# Side-chain replacements in a minibinder against an ACT domain-containing protein

The surface covered by the starting binder comprised an exposed β-strand, the helix beside it and a neighbouring patch of strand residues on the target, an ACT domain-containing protein from Methanococcaceae. The 80-residue minibinder paired its fourth strand with the exposed strand and laid its first helix over the patch. All structures and binding outcomes described here were computed predictions, and none was measured experimentally.

Target sequence: MEEEKFYVTQALSESEVFGKLRMLIAENVSGLYNLTVKNSLNHKFYSIKFVVKTKSENYAKLCELLQKNEIILVNCYELLFPSYKISINGDAENCLTVQKELLEILMEYGSVPIKSKLSSDEFIKGSLEIIVTNKDPSNCIKFLEIMRKNKDMEYKITPIAENEL

Starting binder sequence: NDDFDPENFRFRYRYEDEEDDRSLYIEVEFRKGKFVVEVRRRHKKKLEVEQVTYPNFFSVEAYLLFEFGEEVAERLRRAR

Predicted structure:
Amino acid sequence: MEEEKFYVTQALSESEVFGKLRMLIAENVSGLYNLTVKNSLNHKFYSIKFVVKTKSENYAKLCELLQKNEIILVNCYELLFPSYKISINGDAENCLTVQKELLEILMEYGSVPIKSKLSSDEFIKGSLEIIVTNKDPSNCIKFLEIMRKNKDMEYKITPIAENEL
Amino acid sequence: NDDFDPENFRFRYRYEDEEDDRSLYIEVEFRKGKFVVEVRRRHKKKLEVEQVTYPNFFSVEAYLLFEFGEEVAERLRRAR
């Protein structure tokens, strides 16, 4: 018996599809999380993002149904657990300098990065957030070395629970 | 298209609006088997730098089309 897995779908549609999309998902999978449909007023597209928990066979069928309904699949991947949020705060220049290096180090370590975002107001302090899956970054020696060398940067690693999707 | 070598692919896009004191920088490169899209947005003294990874060129193209429109997406396609 195949176990259920979490699948992330990112897609585009030229027409409003929220009701139809919800019906297609409900008919084909047992769990739906975080369905978001956003309108791009400047480009006449709807951005679709959702997470489903289902068997790989059922997910493949869902993807086929989405395509038959003229939904363009942009990215489809299995969300591996555990997942982690790395929060880093420090000088904006230091956060900017390490942001790309941290992405590379985490990818090499095997903590599969999904996204990193740096925000700064006034170019003085930076807030850097990185989302990874698979491996716990607190066990990544190179990550720890970078954070130790940059004493002005404080960090926190928070696991992401399945119900927080 | 058939001769596309992602390891040698690099895309850069810059836009500045001096009147509103804002700028946009987009960089796309292929690293460790994935496309990495970096977007730097500045408005006055507020800065956001976002990095997102995608498995293939089509996903990057769709992302740029949605977020930034046809002109940016076309420039990406021409850089291929």
């Amino acid at each position: 018996m195949e176990e259920e897995k979490f699948y992330v779908t990112q897609a585009l549609s030229e027409s409003e599809v929220f009701g139809k999309l919800r019906m297609l998902i409900a008919e084909n999978v047992s769990g739906l999380y975080n369905l978001t449909v956003k309108n791009s007023l400047n480009h006449k597209f709807y951005s679709i993002k959702f997470v489903v928990k289902t068997k790989s066979e059922n997910y493949a069928k869902l993807c086929e149904l989405l395509q038959k309904n003229e939904i363009i699949l942009v990215n489809c991947y299995e969300l591996l657990f555990p997942s982690y949020k790395i929060s880093i705060n420090g000088d904006a220049e230091n956060c900017l300098t390490v942001q790309k290096e941290l992405l590379e180090i985490l990818m090499e370590y095997g903590s599969v990065p999904i996204k990193s975002k740096l925000s700064s107001d006034e170019f003085i302090k930076g807030s850097l957030e990185i989302i990874v899956t698979n491996k716990d970054p607190s066990n990544c020696i190179k990550f720890l070395e970078i954070m130790r060398k940059n004493k002005d940067m404080e960090y926190k690693i928070t696991p992401i629970a399945e119900n927080e999707l | 298209n058939d001769d596309f070598d992602p390891e040698n692919f690099r895309f850069r896009y810059r836009y500045e609006d001096e009147e509103d004191d804002r700028s946009l920088y987009i960089e796309v490169e292929f690293r460790k088997g994935k496309f990495v899209v970096e977007v730097r947005r500045r408005h006055k003294k507020k800065l956001e730098v976002e990095q997102v990874t995608y498995p293939n060129f089509f996903s990057v193209e769709a992302y740029l089309l949605f977020e930034f429109g046809e002109e940016v997406a076309e420039r990406l396609r021409r850089a291929r």

Each variant was made from, and compared with, the best design so far, termed the template. Residues belong to the binder unless labelled as the target's.

## 1. K34Y

K34, on the third strand, only grazed target V112. Once K34Y was made, the predicted interaction with the target was strengthened. The tyrosine rested against V112, while V36 and T53 gained contact with target M107, and T53 shifted its hydrogen bond from the backbone of target P113 to that of I114. A ring probably covered this nonpolar spot better than a flexible, charged lysine. The variant became the template.

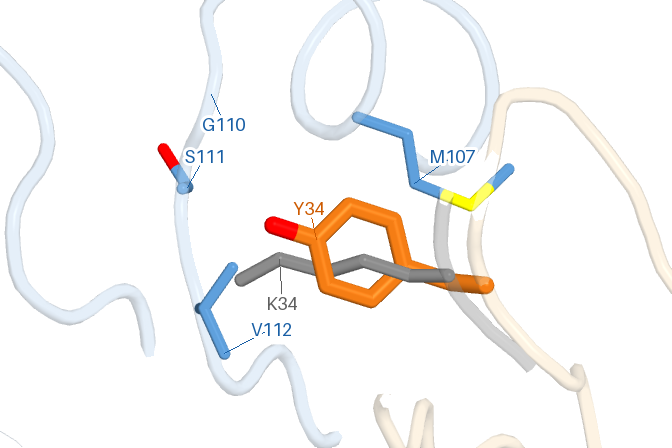
K34Y near target M107 and V112, with the old side chain in gray, the new one in orange and target residues in blue. Only one of the repeated predictions is pictured each time, with dashes for its possible hydrogen bonds; only those that persist from model to model count as bonds in the text.

## 2. V49A and E50D

On the pairing strand, V49 lay against target L96 and L118, and E50 formed a salt bridge with target K117. With both replacements, the binder was predicted to grip more loosely than the template. Alanine kept the backbone hydrogen bonds but reached neither leucine, and neither D50 nor E48 bridged to K117. Either shortening could have been responsible, and both were discarded.

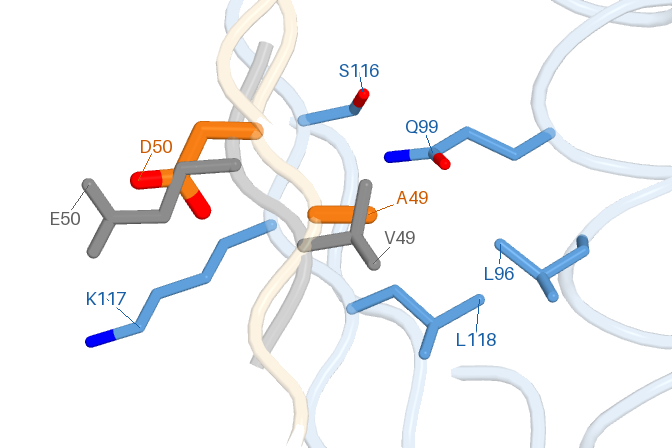
V49A and E50D with target L96, Q99, K117 and L118.

## 3. L47Y and T53E

At opposite ends of the pairing strand, L47 touched target F123, while T53 touched target M107 and paired with the backbone of I114. Under these replacements, predicted affinity moved sharply downward. Y47 retained the leucine's contacts, although R42 and K45 lost theirs with F123. E53 met target P113 and I114 but lost M107 and the backbone pairing. A charge in these nonpolar surroundings was a plausible cause, though it was not tested alone.

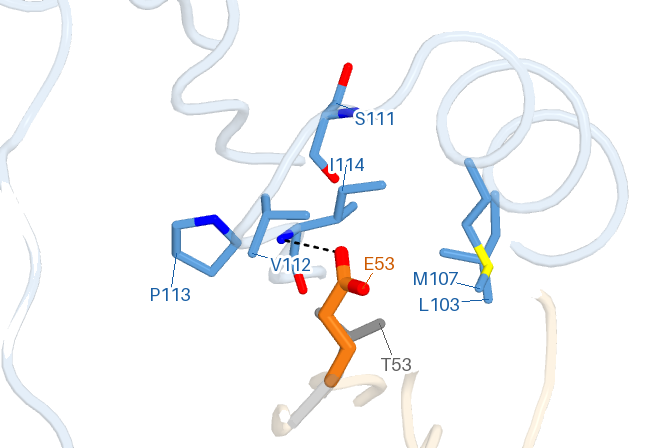
T53E among target M107, P113 and I114.

## 4. T53M

Besides touching target M107 and pairing with I114, T53 made a further hydrogen bond to the I114 backbone. The model indicated impaired binding for T53M. Methionine kept M107 and the pairing and reached target P113, but the extra bond disappeared, as did the contacts of V36 with M107 and Q51 with target L103. The site appeared to prefer compact threonine to longer side chains, charged or not.

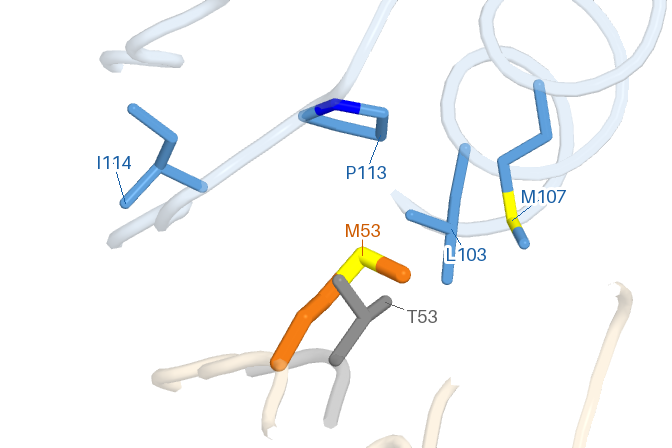
T53M beside target L103, M107, P113 and I114.

## 5. K32H and R42I

The loop residue K32 formed a salt bridge with target E104, and R42, on the third strand, touched target F123. The net prediction for the pair was improved binding. H32 hydrogen-bonded to E104 and lay against target M107 and E108, while I42 kept the F123 contact. Broader coverage of the target helix may have helped, but the two contributions were not separated. Both replacements entered the template.

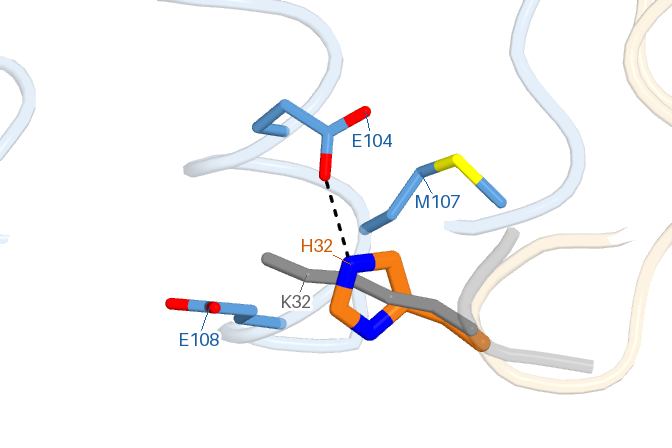
K32H facing target E104, M107 and E108.

## 6. H32Y, L47F and Q51N

H32 contacted target E104, M107 and E108, and L47 touched target L96 and F123. Q51 lay on target Q99 and L103 and hydrogen-bonded to S116. The three replacements probably left the binder less tightly bound, according to the prediction. Y32 kept the same partners, N51 hydrogen-bonded to Q99 and S116, F47 lost L96, and I42 lost F123. These modest differences did not identify a cause, and the template was retained.

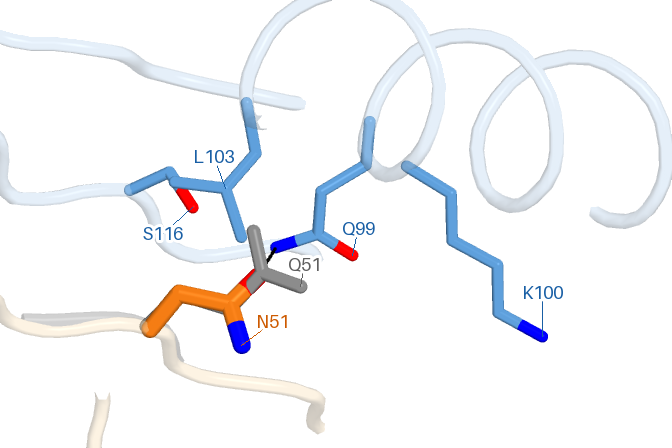
Q51N with target Q99, L103 and S116.

## 7. R31Y, H32M and Q51V

R31, on the second strand, formed a salt bridge with target E104, to which H32 also hydrogen-bonded. Q51 contacted target Q99, L103 and S116. Once all three were replaced, the predicted interaction was preserved. Both links to E104 vanished, but Y31 touched target M107 and hydrogen-bonded to E108, M32 stayed against both, and V51 kept the glutamine's partners. Gains may have offset losses, and nothing was carried forward.

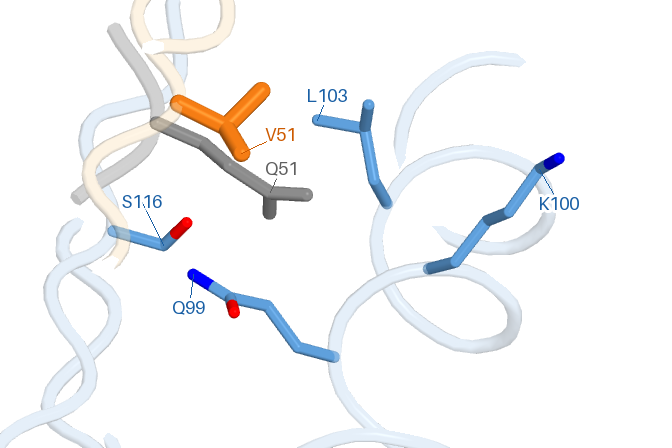
Q51V next to target Q99, L103 and S116.

## 8. L47W

L47 touched target L96 and F123 and paired with the backbone of S120. With L47W, the binder was expected to grip about as tightly as the template. Tryptophan retained F123 and the pairing but lost L96, and I42 again lost F123. This end of the strand apparently had room for a large ring without rewarding it, so leucine stayed.

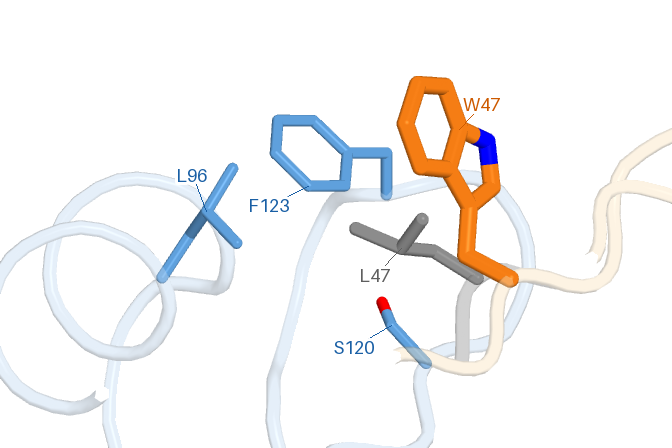
L47W with target L96, S120 and F123.

## 9. L47E, Y54K and P55G

L47 occupied its nonpolar site by target L96 and F123. Y54 and P55, where the pairing strand ended, only brushed target N75, with Y54 also near target Q10. Under these replacements, predicted affinity fell steeply. The binder could not be placed reliably, so no new contacts could be assigned. A charge at position 47, loss of the Y54 ring or a loop loosened by glycine could each have contributed. All were discarded.

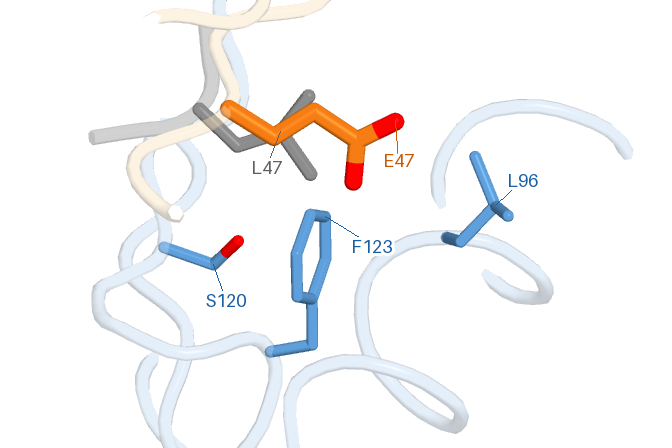
L47E and target L96, S120 and F123.

## 10. K45Y

K45, in the loop before the pairing strand, lay against target E122 and hydrogen-bonded to it backbone to backbone. The model reported unaltered binding for K45Y. Tyrosine reproduced both contacts, suggesting that the positive charge mattered little. The template was unchanged.

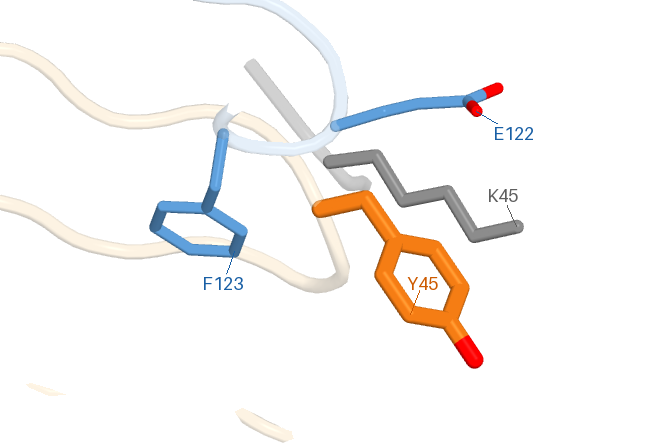
K45Y beside target E122 and F123.

## 11. K45R

The same lysine touched target E122 without forming a salt bridge in the template. The overall prediction for K45R was that binding was unaffected. Arginine did form that bridge and also reached target F123. An ion pair on a loop may gain little because water competes for both charges. Lysine was kept.

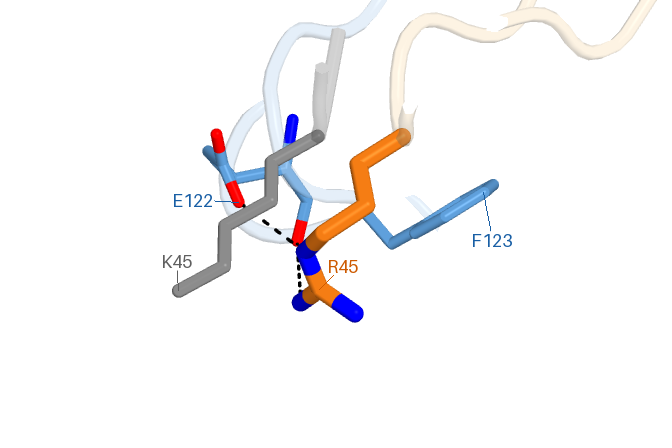
K45R with target E122 and F123.

## 12. P55Q, A62Y and F66M

P55 skimmed target N75. On the first helix, A62 touched target V74, and F66 contacted target L12, K38, S40 and S47. By prediction, these replacements probably left binding just as tight. Q55 remained marginal and M66 kept only S47, whereas Y62 added L12 and a hydrogen bond to S47. One ring may have compensated for the other. The variant was not adopted.

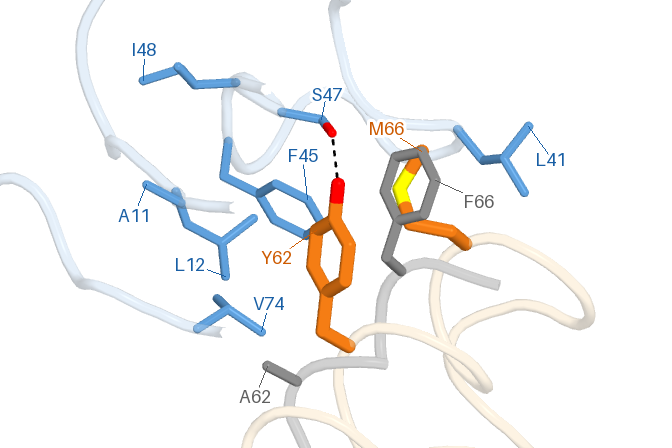
F66M and A62Y near target L12, S47 and V74.

## 13. E48L and F66Y

E48, on the pairing strand, formed a salt bridge with target K117, and F66 covered target L12, K38, S40 and S47. Once both were replaced, the modelled interaction was maintained. L48 touched K117 without an ion pair, and Y66 kept L12 and S47. The bridge seemed dispensable, perhaps because E50 remained available to the same lysine. The template stood.

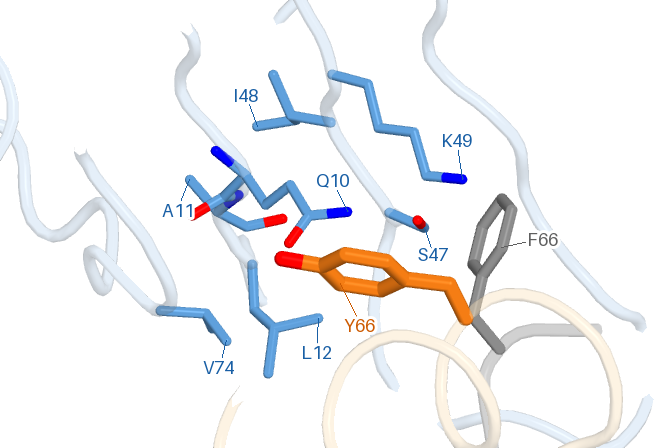
F66Y near target L12, S47 and K49.

## 14. F58S

F58, on the first helix, rested on target I72 and V74. With F58S, the binder was predicted to hold the target about as firmly as the template did. Serine made no persistent target contact, which suggested that the ring had contributed little. The replacement was not retained.

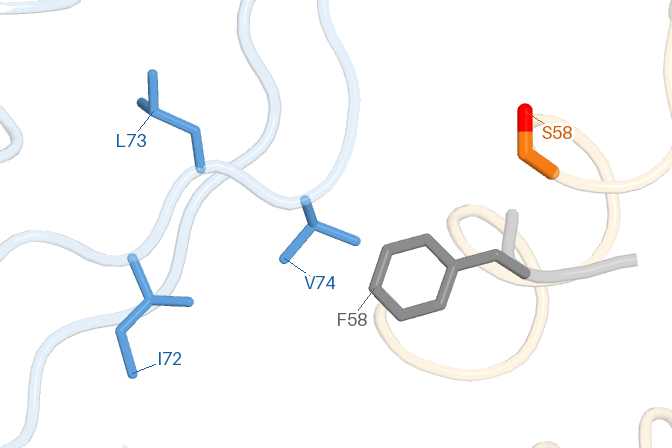
F58S opposite target I72, L73 and V74.

## 15. K45E and Y54Q

K45 contacted target E122, and Y54 lay at the fringe of target Q10 and N75. Under this pair, computed affinity did not move appreciably. E45 kept the backbone bond and touched target F123 despite bringing a like charge close to E122, while Q54 only grazed N75. Position 45 thus appeared to act mainly through its backbone. Neither replacement was kept.

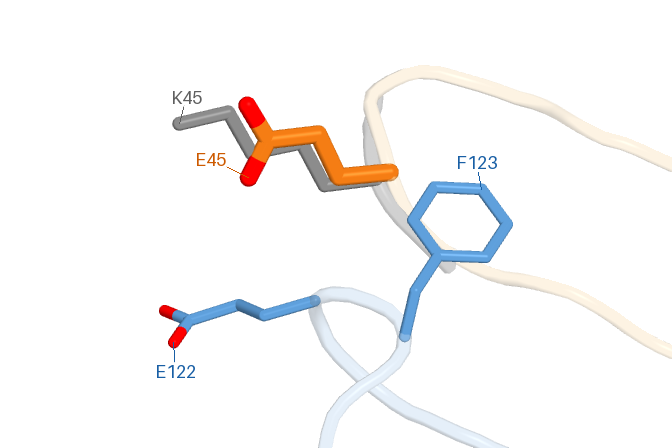
K45E alongside target E122 and F123.

## 16. L47Y

L47, which contacted target L96, S120 and F123, was this time changed to tyrosine alone. The model returned essentially unaltered binding. Tyrosine kept S120 and F123 and exchanged L96 for target E122, while I42 lost F123. Although the templates differed, this tolerance pointed to T53E as the likelier source of the drop in variant 3. Leucine remained in place.

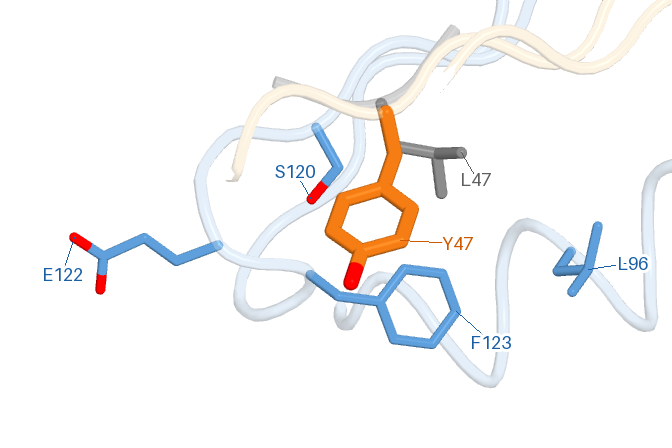
L47Y among target L96, S120, E122 and F123.

## 17. Q51Y, F58G and A62H

Q51 lay on target Q99 and L103 and hydrogen-bonded to S116. F58 touched target I72 and V74, and A62 also touched V74. Taken together, the replacements gave improved predicted binding. Y51 kept Q99, L103 and the backbone pairing with S116 but lost the additional hydrogen bond. H62 stayed on V74, and G58 had no lasting contact. Tyrosine may have covered the target helix more fully, but the contacts did not explain the gain, and no replacement was isolated. All three were adopted.

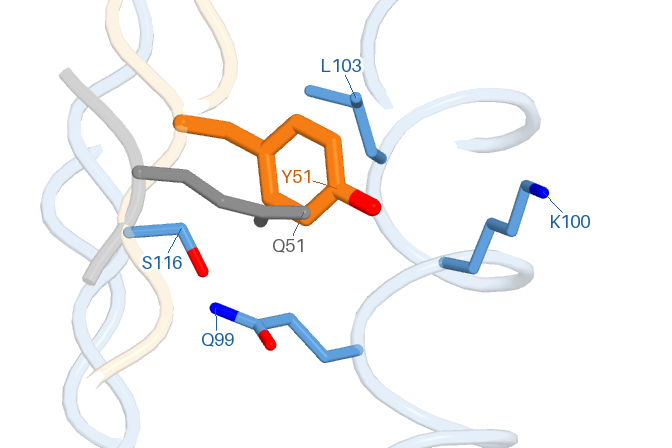
Q51Y against target Q99, K100, L103 and S116.

## Final design and preferences of the target

Variant 17 was the best design overall, combining K32H, K34Y, R42I, Q51Y, F58G and A62H. It was predicted to bind far better than the starting design, with a confidently modelled interface.

Final binder sequence: NDDFDPENFRFRYRYEDEEDDRSLYIEVEFRHGYFVVEVRRIHKKKLEVEYVTYPNFGSVEHYLLFEFGEEVAERLRRAR

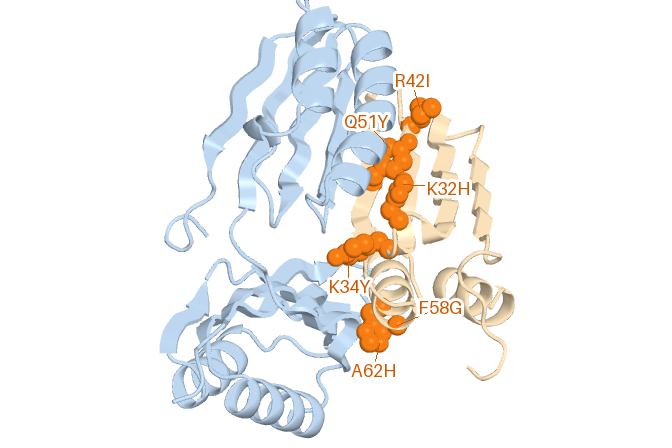
The final complex, with the target in pale blue, the binder in pale orange and side chains differing from the start as orange spheres.

The predictions favored an interface built on backbone pairing of binder positions 45, 47, 49, 51 and 53 with target E122, S120, L118, S116 and I114, respectively. Along this strand, they favored threonine at 53, valine at 49 near target L96, and glutamate at 50 facing target K117, the last two tested only together. Position 47 accepted leucine or a large aromatic residue beside target F123, and the best design had tyrosine at 51 over target L103.

Around target M107 and V112, tyrosine at 34 was the only replacement to improve predicted binding on its own. Histidine at 32, facing target E104, was favored in combination with isoleucine at 42. Positions 45, 48, 58 and 66 appeared permissive. The predictions argued against long side chains at 53, shortening 49 and 50 together, and combining a charge at 47 with changes at 54 and 55.